# Fitting a nanobody to a Trm112 family protein

The surface this nanobody covers on its target, a Trm112 family protein from Planctomycetota, consists mostly of loops, with a few helical residues alongside. It mixes aromatic and aliphatic side chains with acidic groups and exposed backbone.

Target sequence: MTHRKTNPLQRVIDLELLQLLCCPVDRSPLHEAGPDLLNAINEAIQKNALYTLSGRPVQKQVHGVLVRRDNSVGYLIHDFIPALIGEEGVDLAPFERVSLS

Starting nanobody: QVQLQESGGGLVQAGGSLRLSCAVSGITDSNYNAYWYRQAPGKQRELVAIITKGGTTHYADSAKGRFTISRDNTKNTVYLQMDNLKPEDTAVYYCNARRGFKSYWGQGTQVTVSS

Co-folded model of the target and the binder:
């Protein structure tokens, strides 16, 4: 039985499934955020400083983030379920200094 | 087409006040949520305050009780009143407007608080 640890380096979405997912707004491809971006987003959530594009506060830590190809919008993964709804996206410009590799 | 222009930054002594303005052009129906962010040198950009299109406000913990976000829809301008300023408030302050699924940013205005 495999323990699931909180590890920002662990991939949440199977790569084959990821190829089938796209941005719900512009249908752009998505990639999974690396650990630095995931950590920065979870720090912002801890500080009550992350809001969706619609203006809803994000209150729970996330297991991963799906990043749109242009790196401008992210979609959050809670409990290994991605929220692929346009209003639930987050603006990634505040994290522009964070490594995306 | 959509442009945000911040103004009102400058140098101020600790304990002082500043009022920042963000002039929004290219959105004529006031149908946007507005945000103030700030970025200190070498730091990530952080949220300061939000005002929704309906006028509801939210503040980061660092801003509560000292900063007030407001908007004047007749001038299409968003404000940040900053009172009791501290050296740790020194940063470039950015205005952000979100309409639909689009997000627009200004170029920022420098605020420097001396001790």
């Amino acid at each position: 039985m495999t323990h699931r640890k909180t590890n920002p380096l662990q991939r949440v979405i199977d790569l084959e499934l990821l190829q089938l997912l796209c941005c719900p707004v512009d249908r752009s491809p998505l990639h999974e955020a690396g650990p630095d971006l995931l950590n920065a987003i979870n720090e912002a959530i801890q500080k009550n400083a992350l809001y969706t594009l619609s203006g809803r506060p994000v209150q729970k830590q996330v297991h991963g983030v799906l990043v749109r190809r242009d790196n401008s919008v992210g979609y959050l993964i809670h409990d290994f379920i991605p929220a692929l709804i346009g209003e639930e996206g987050v603006d990634l410009a505040p994290f522009e200094r964070v490594s995306l590799s | 087409q959509v442009q945000l222009q911040e103004s009102g930054g400058g140098l101020v002594q600790a304990g002082g006040s500043l009022r920042l303005s963000c002039a929004v052009s290219g959105i004529t129906d006031s149908n946007y949520n507005a945000y103030w962010y700030r970025q200190a040198p070498g730091k990530q950009r952080e949220l300061v305050a939000i005002i929704t299109k309906g006028g509801t406000t939210h503040y980061a913990d660092s801003a509560k009780g000292r900063f007030t976000i407001s908007r004047d829809n007749t001038k299409n301008t968003v404000y940040l009143q900053m009172d009791n300023l501290k050296p740790e408030d020194t940063a470039v302050y950015y205005c952000n407007a979100r309409r639909g699924f689009k997000s627009y940013w200004g170029q920022g205005t420098q605020v420097t608080v001396s001790s």

Numbering runs sequentially along each chain and follows no antibody scheme. At the start, the binder's Leu47 and Ile50 rest against target Tyr51, while its framework residues Tyr37, Arg45 and Trp105 gather around target Pro94. Its third complementarity-determining loop, CDR3, reaches target Val25, Leu53, Gly86, Glu87 and Asp91.

Every structure and every effect on binding described here comes from computation rather than measurement. Each design makes one edit to the working design, the best so far, and is compared with it.

## Ser103Asp

Ser103Asp, in CDR3, is predicted to impair binding severely. The serine hydrogen-bonds to target Asp91, whereas the variant has no reliable bound arrangement. Repulsion between two neighboring carboxylates is a plausible cause.

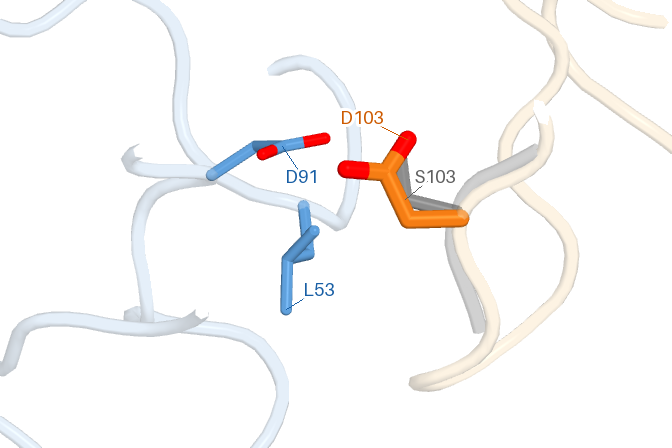
Ser103Asp laid onto the earlier design's pose, with the old side chain gray, the new one orange and target Leu53 and Asp91 blue. Each close-up shows one of several predicted models, with close polar atoms joined by dashes; the text follows the consensus of the predictions, so the two can differ.

## Ile50Met

With Ile50Met in CDR2, the design comes out ahead in the prediction. Both side chains lie against target Tyr51, so the contacts do not explain the gain, although flexible, unbranched methionine may adapt better to these particular surroundings. Met50 enters the working design.

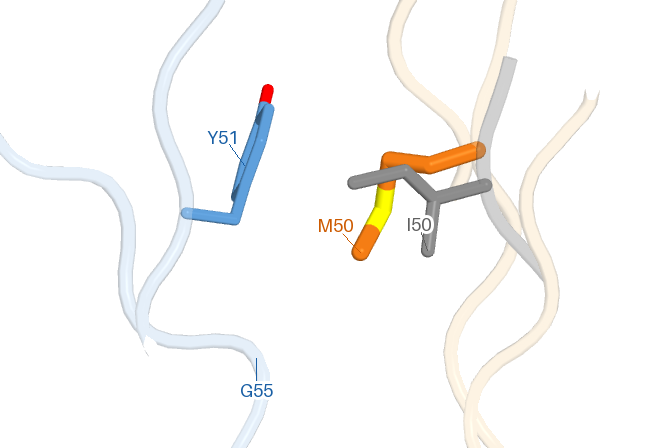
Ile50Met beside target Tyr51 and Gly55.

## Tyr35His

The CDR1 edit Tyr35His comes out far behind in the prediction. In the working design, the binder's tyrosine leans on target Tyr51; with histidine, the placement of the nanobody becomes uncertain. A smaller, more polar ring may be a poor partner for that aromatic surface.

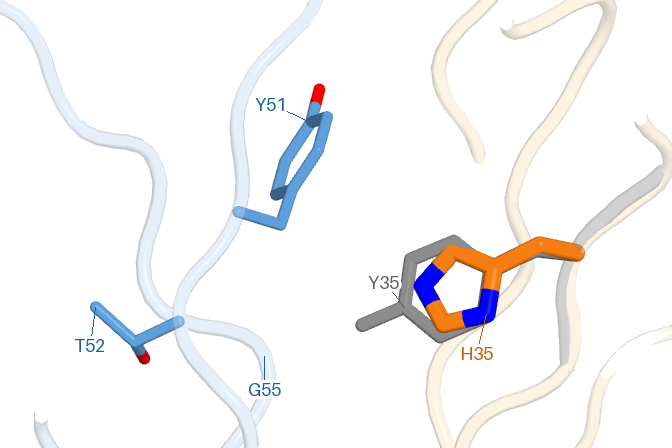
Tyr35His overlaid on the earlier pose, with target Tyr51, Thr52 and Gly55.

## Gly100Leu

Gly100Leu, in CDR3, is predicted to impair binding greatly. Glycine only grazes target Leu53, and the leucine variant yields no dependable complex. The loop may lack room for a bulky side chain here.

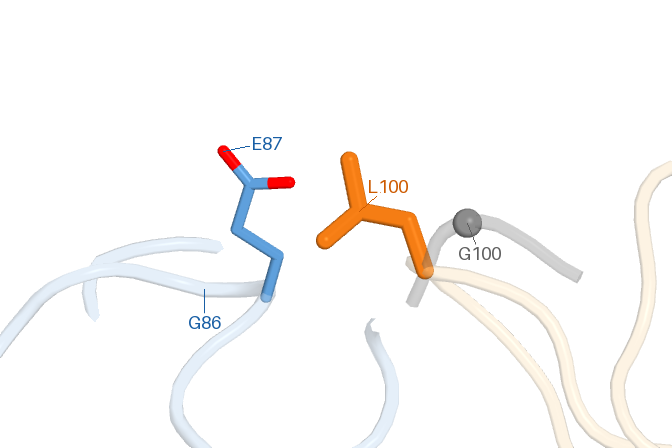
Gly100Leu with target Gly86 and Glu87.

## Arg98Phe

The prediction puts Arg98Phe, also in CDR3, far behind. Arginine donates a hydrogen bond to the backbone of target Tyr51 and lies along target Leu53. Phenylalanine offers nonpolar surface but no donor, which may be why this variant has no well-defined binding mode.

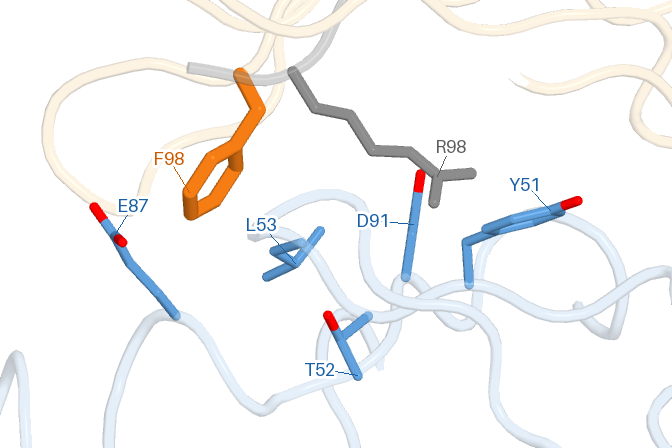
Arg98Phe among target Tyr51, Thr52, Leu53, Glu87 and Asp91.

## Asn33Tyr

In CDR1, Asn33Tyr is predicted to impair binding sharply. Asparagine hydrogen-bonds to the backbone of target Ser54, while the tyrosine variant cannot be placed with confidence. The long phenol probably cannot reproduce a bond made by a compact amide.

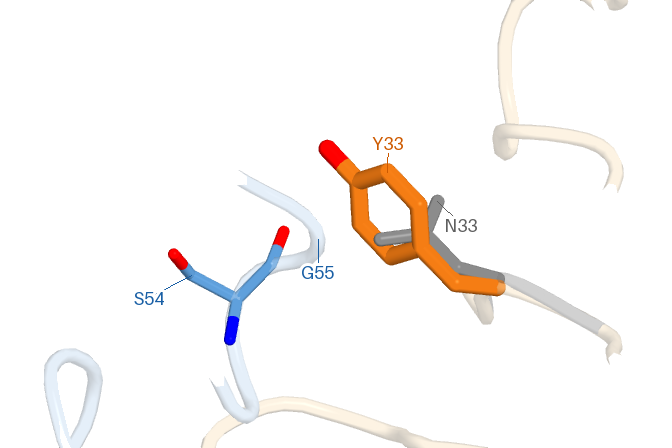
Asn33Tyr superimposed on the earlier pose, with target Ser54 and Gly55.

## Arg98Met

Arg98Met comes out far behind in the prediction. Methionine could in principle imitate arginine's nonpolar contact with target Leu53, but not its hydrogen bond to the target backbone at Tyr51. No trustworthy complex emerges, suggesting that a flexible, greasy chain is insufficient.

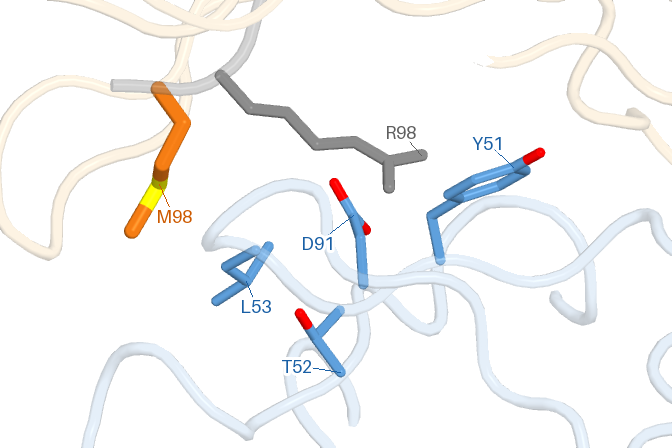
Arg98Met with target Tyr51, Thr52, Leu53 and Asp91.

## Arg98Lys

Arg98Lys is predicted to impair binding severely. Lysine preserves the positive charge, yet arginine's contacts with target Tyr51 and Leu53 give way to an uncertain arrangement. Taken with phenylalanine and methionine, this points to a need for the reach and hydrogen-bonding geometry of the guanidinium group.

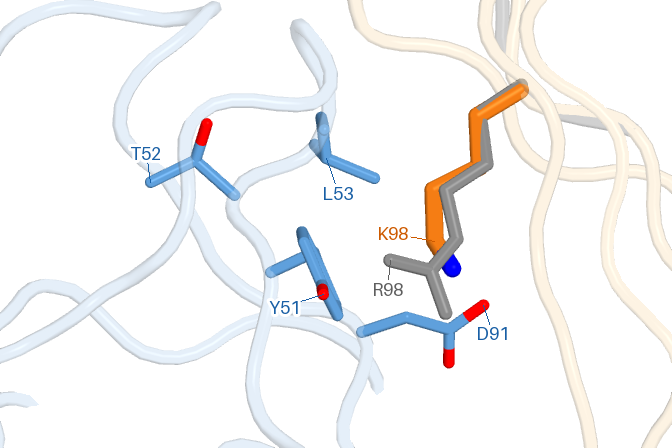
Arg98Lys laid onto the earlier pose, with target Tyr51, Thr52, Leu53 and Asp91.

## Tyr35Phe

Tyr35Phe is predicted to improve binding. The edit removes only a hydroxyl, and the ring still meets target Tyr51. One interpretation is that the ring supplies the useful contact, while the hydroxyl is costly to withdraw from water. Phe35 joins Met50 in the working design.

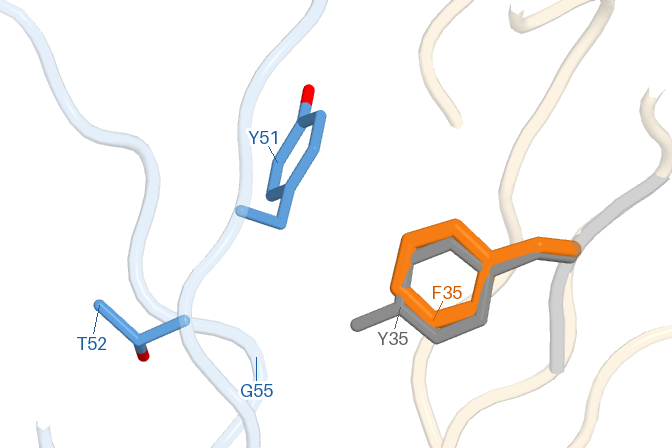
Tyr35Phe beside target Tyr51, Thr52 and Gly55.

## Ser103Asn

With Ser103Asn, the design falls far behind in the prediction. Like serine, asparagine touches and hydrogen-bonds to target Asp91, and it also reaches target Leu53. Elsewhere, the backbones of binder Arg45 and target Pro94 form a hydrogen bond, and binder Arg98 gains one to the backbone of target Thr52. These added contacts leave the loss unexplained.

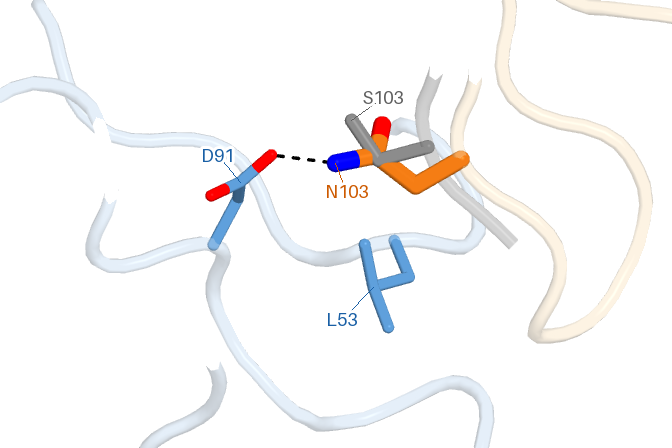
Ser103Asn with target Leu53 and Asp91.

## Asn96Asp

The CDR3 edit Asn96Asp is predicted to impair binding greatly. Neutral asparagine just brushes target Asp91, whereas the similarly shaped aspartate brings a negative charge close to it. Repulsion likely outweighs the hydrogen bond that binder Arg98 gains to the backbone of target Thr52.

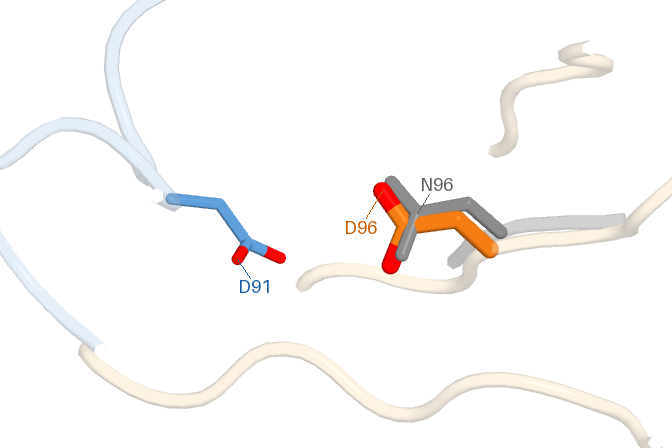
Asn96Asp near target Asp91.

## Ser103His

Ser103His comes out far behind in the prediction. Histidine retains serine's hydrogen bond to target Asp91 and extends to target Leu53, Ser72 and Val73. Binder Arg45, Asn96 and Arg98 also gain hydrogen bonds to the target. The contacts alone do not account for the result, though fitting in a larger residue may strain the interface.

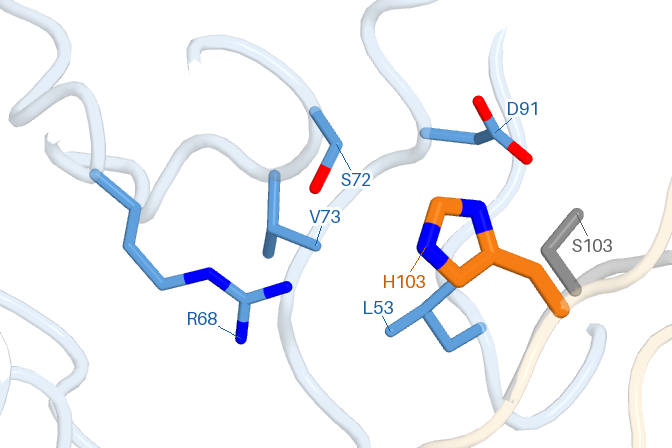
Ser103His among target Leu53, Arg68, Ser72, Val73 and Asp91.

## Gly100Ala

Gly100Ala leaves predicted binding essentially unchanged. Glycine skims target Leu53 and Ser54; alanine does likewise and brushes target Glu87, while binder Arg98 gains a hydrogen bond to the target's Thr52 backbone. A methyl group seems to fit where leucine does not, but the working design keeps glycine.

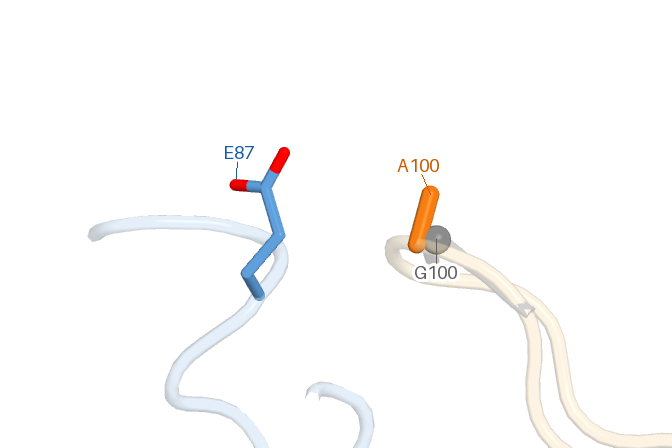
Gly100Ala near target Glu87.

## Ser103Trp

Ser103Trp is predicted to impair binding sharply. Serine sits against target Asp91 and hydrogen-bonds to it, but the tryptophan variant settles into no convincing position. The indole is probably too large for this site.

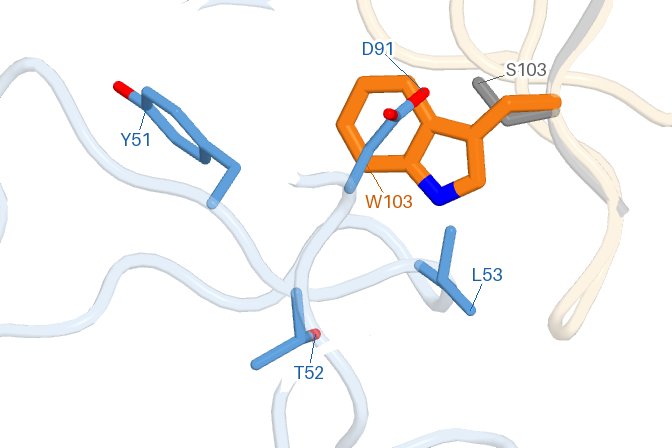
Ser103Trp overlaid on the earlier pose, with target Tyr51, Thr52, Leu53 and Asp91.

## Met50Ile

The reversion Met50Ile comes out about level in the prediction. Either residue contacts target Tyr51, and with isoleucine, binder Arg98 adds a hydrogen bond to the backbone of target Thr52. Methionine's earlier advantage may depend on context, since binder position 35, which touches the same tyrosine, has since changed. Met50 stays.

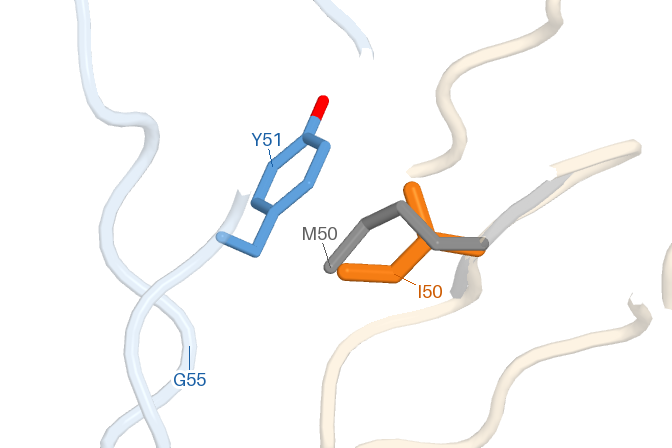
Met50Ile beside target Tyr51 and Gly55.

## Phe35Ala

The prediction places Phe35Ala far behind. Phenylalanine presses against target Tyr51, while alanine makes no consistent contact with the target. A methyl group is presumably too short to span the space the ring fills.

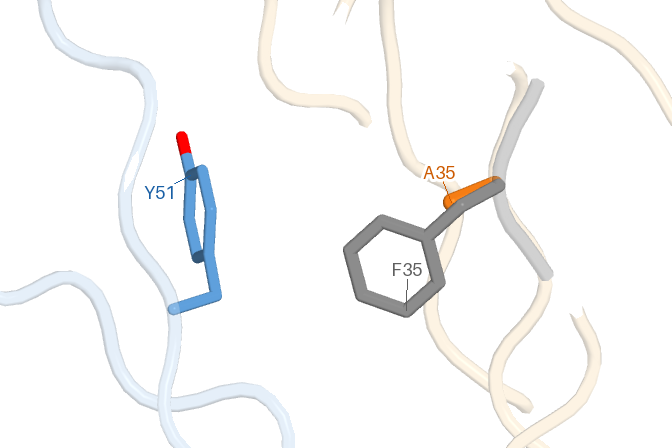
Phe35Ala with target Tyr51.

## Phe101Val

Phe101Val, in CDR3, comes out ahead in the prediction. Valine touches the same target residues as phenylalanine: Val25, Gly86 and Glu87. The unchanged partners offer no clear explanation, but a compact nonpolar group may sit more comfortably there. Val101 is carried forward with Phe35 and Met50.

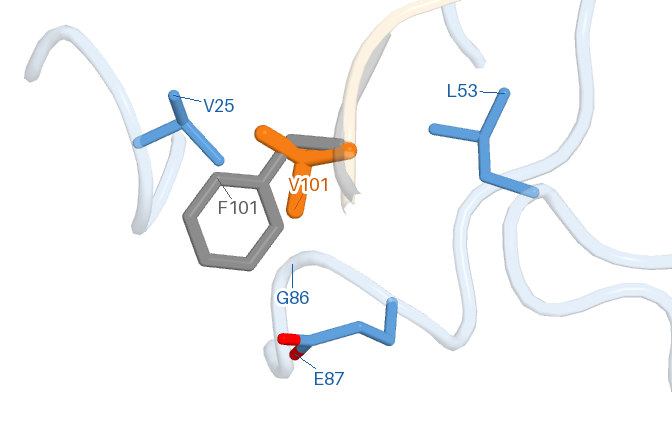
Phe101Val among target Val25, Leu53, Gly86 and Glu87.

## Ser103Tyr

Ser103Tyr is predicted to impair binding severely. Serine's hydroxyl bonds to target Asp91 from close to the binder backbone, whereas tyrosine holds its hydroxyl beyond a rigid ring. The variant has no reliable placement, consistent with a site that suits a very small residue.

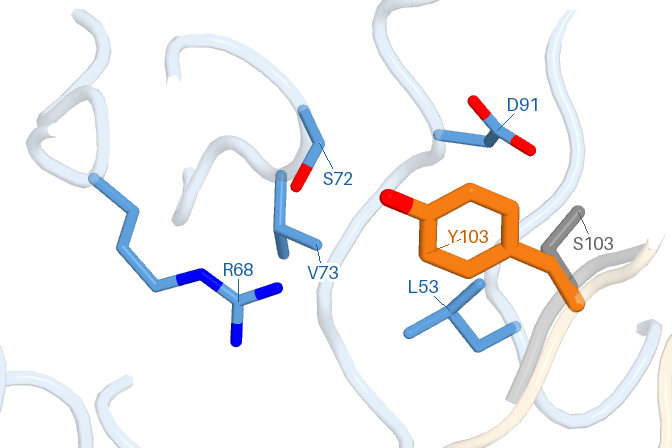
Ser103Tyr superimposed on the earlier pose, with target Leu53, Arg68, Ser72, Val73 and Asp91.

## Phe35Asn

With Phe35Asn, the design comes out far behind in the prediction. A small amide replaces the ring that meets target Tyr51, and the bound arrangement becomes uncertain. As with histidine and alanine, the likely shortfall is nonpolar surface.

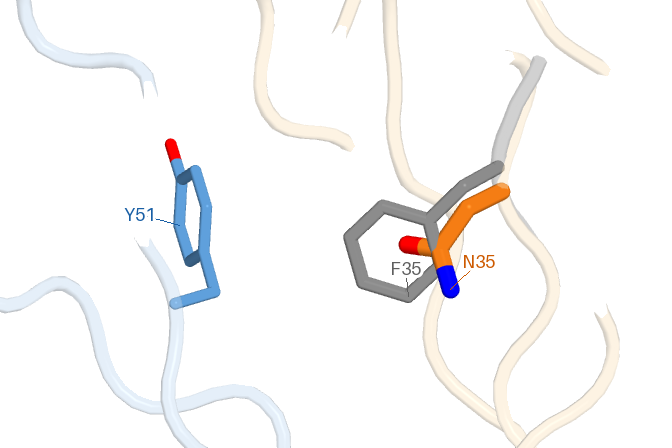
Phe35Asn laid onto the earlier pose, with target Tyr51.

## Tyr35Phe+Ile50Met+Phe101Val

The best design overall carries Tyr35Phe+Ile50Met+Phe101Val. It comes out far ahead of the starting nanobody in the prediction, and its interface is modelled with confidence.

Final nanobody: QVQLQESGGGLVQAGGSLRLSCAVSGITDSNYNAFWYRQAPGKQRELVAMITKGGTTHYADSAKGRFTISRDNTKNTVYLQMDNLKPEDTAVYYCNARRGVKSYWGQGTQVTVSS

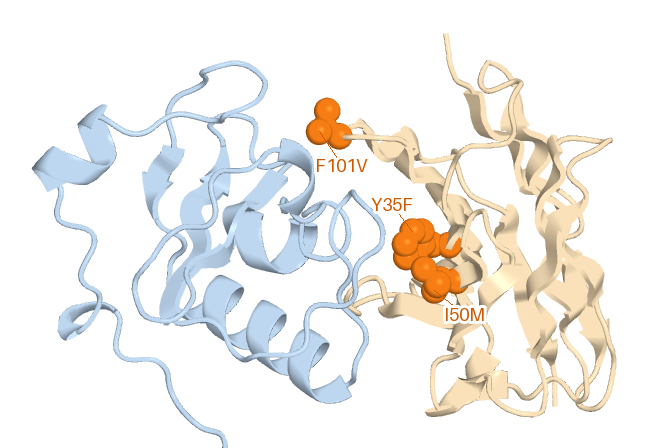
The whole final complex, with the target pale blue, the binder pale orange and the side chains that differ from the start as orange spheres.

## What this target wants from a binder

The predictions favor a nonpolar cradle around target Tyr51. Binder position 35 needs a six-membered aromatic ring, preferably phenylalanine, and with that in place either methionine or isoleucine serves at 50. Binder Leu47 and His58 complete the cradle, and binder Tyr37, Arg45 and Trp105 cover target Pro94, although no edit tests these residues. Against target Val25, Gly86 and Glu87, valine is preferred to phenylalanine at binder position 101.

The favored polar contacts appear to depend on precise reach. Binder Arg98 bonds to the target backbone at Tyr51 and Thr52, binder Asn33 to the target backbone at Ser54, and binder Ser103 and Trp105 to target Asp91.

On the binder, the predictions argue against negative charge at 96 or 103, bulk at 33 or 100, small or more polar residues at 35, and replacing Arg98, even with lysine. At 103 they favor serine over every larger side chain tried, including those that touch more of the target.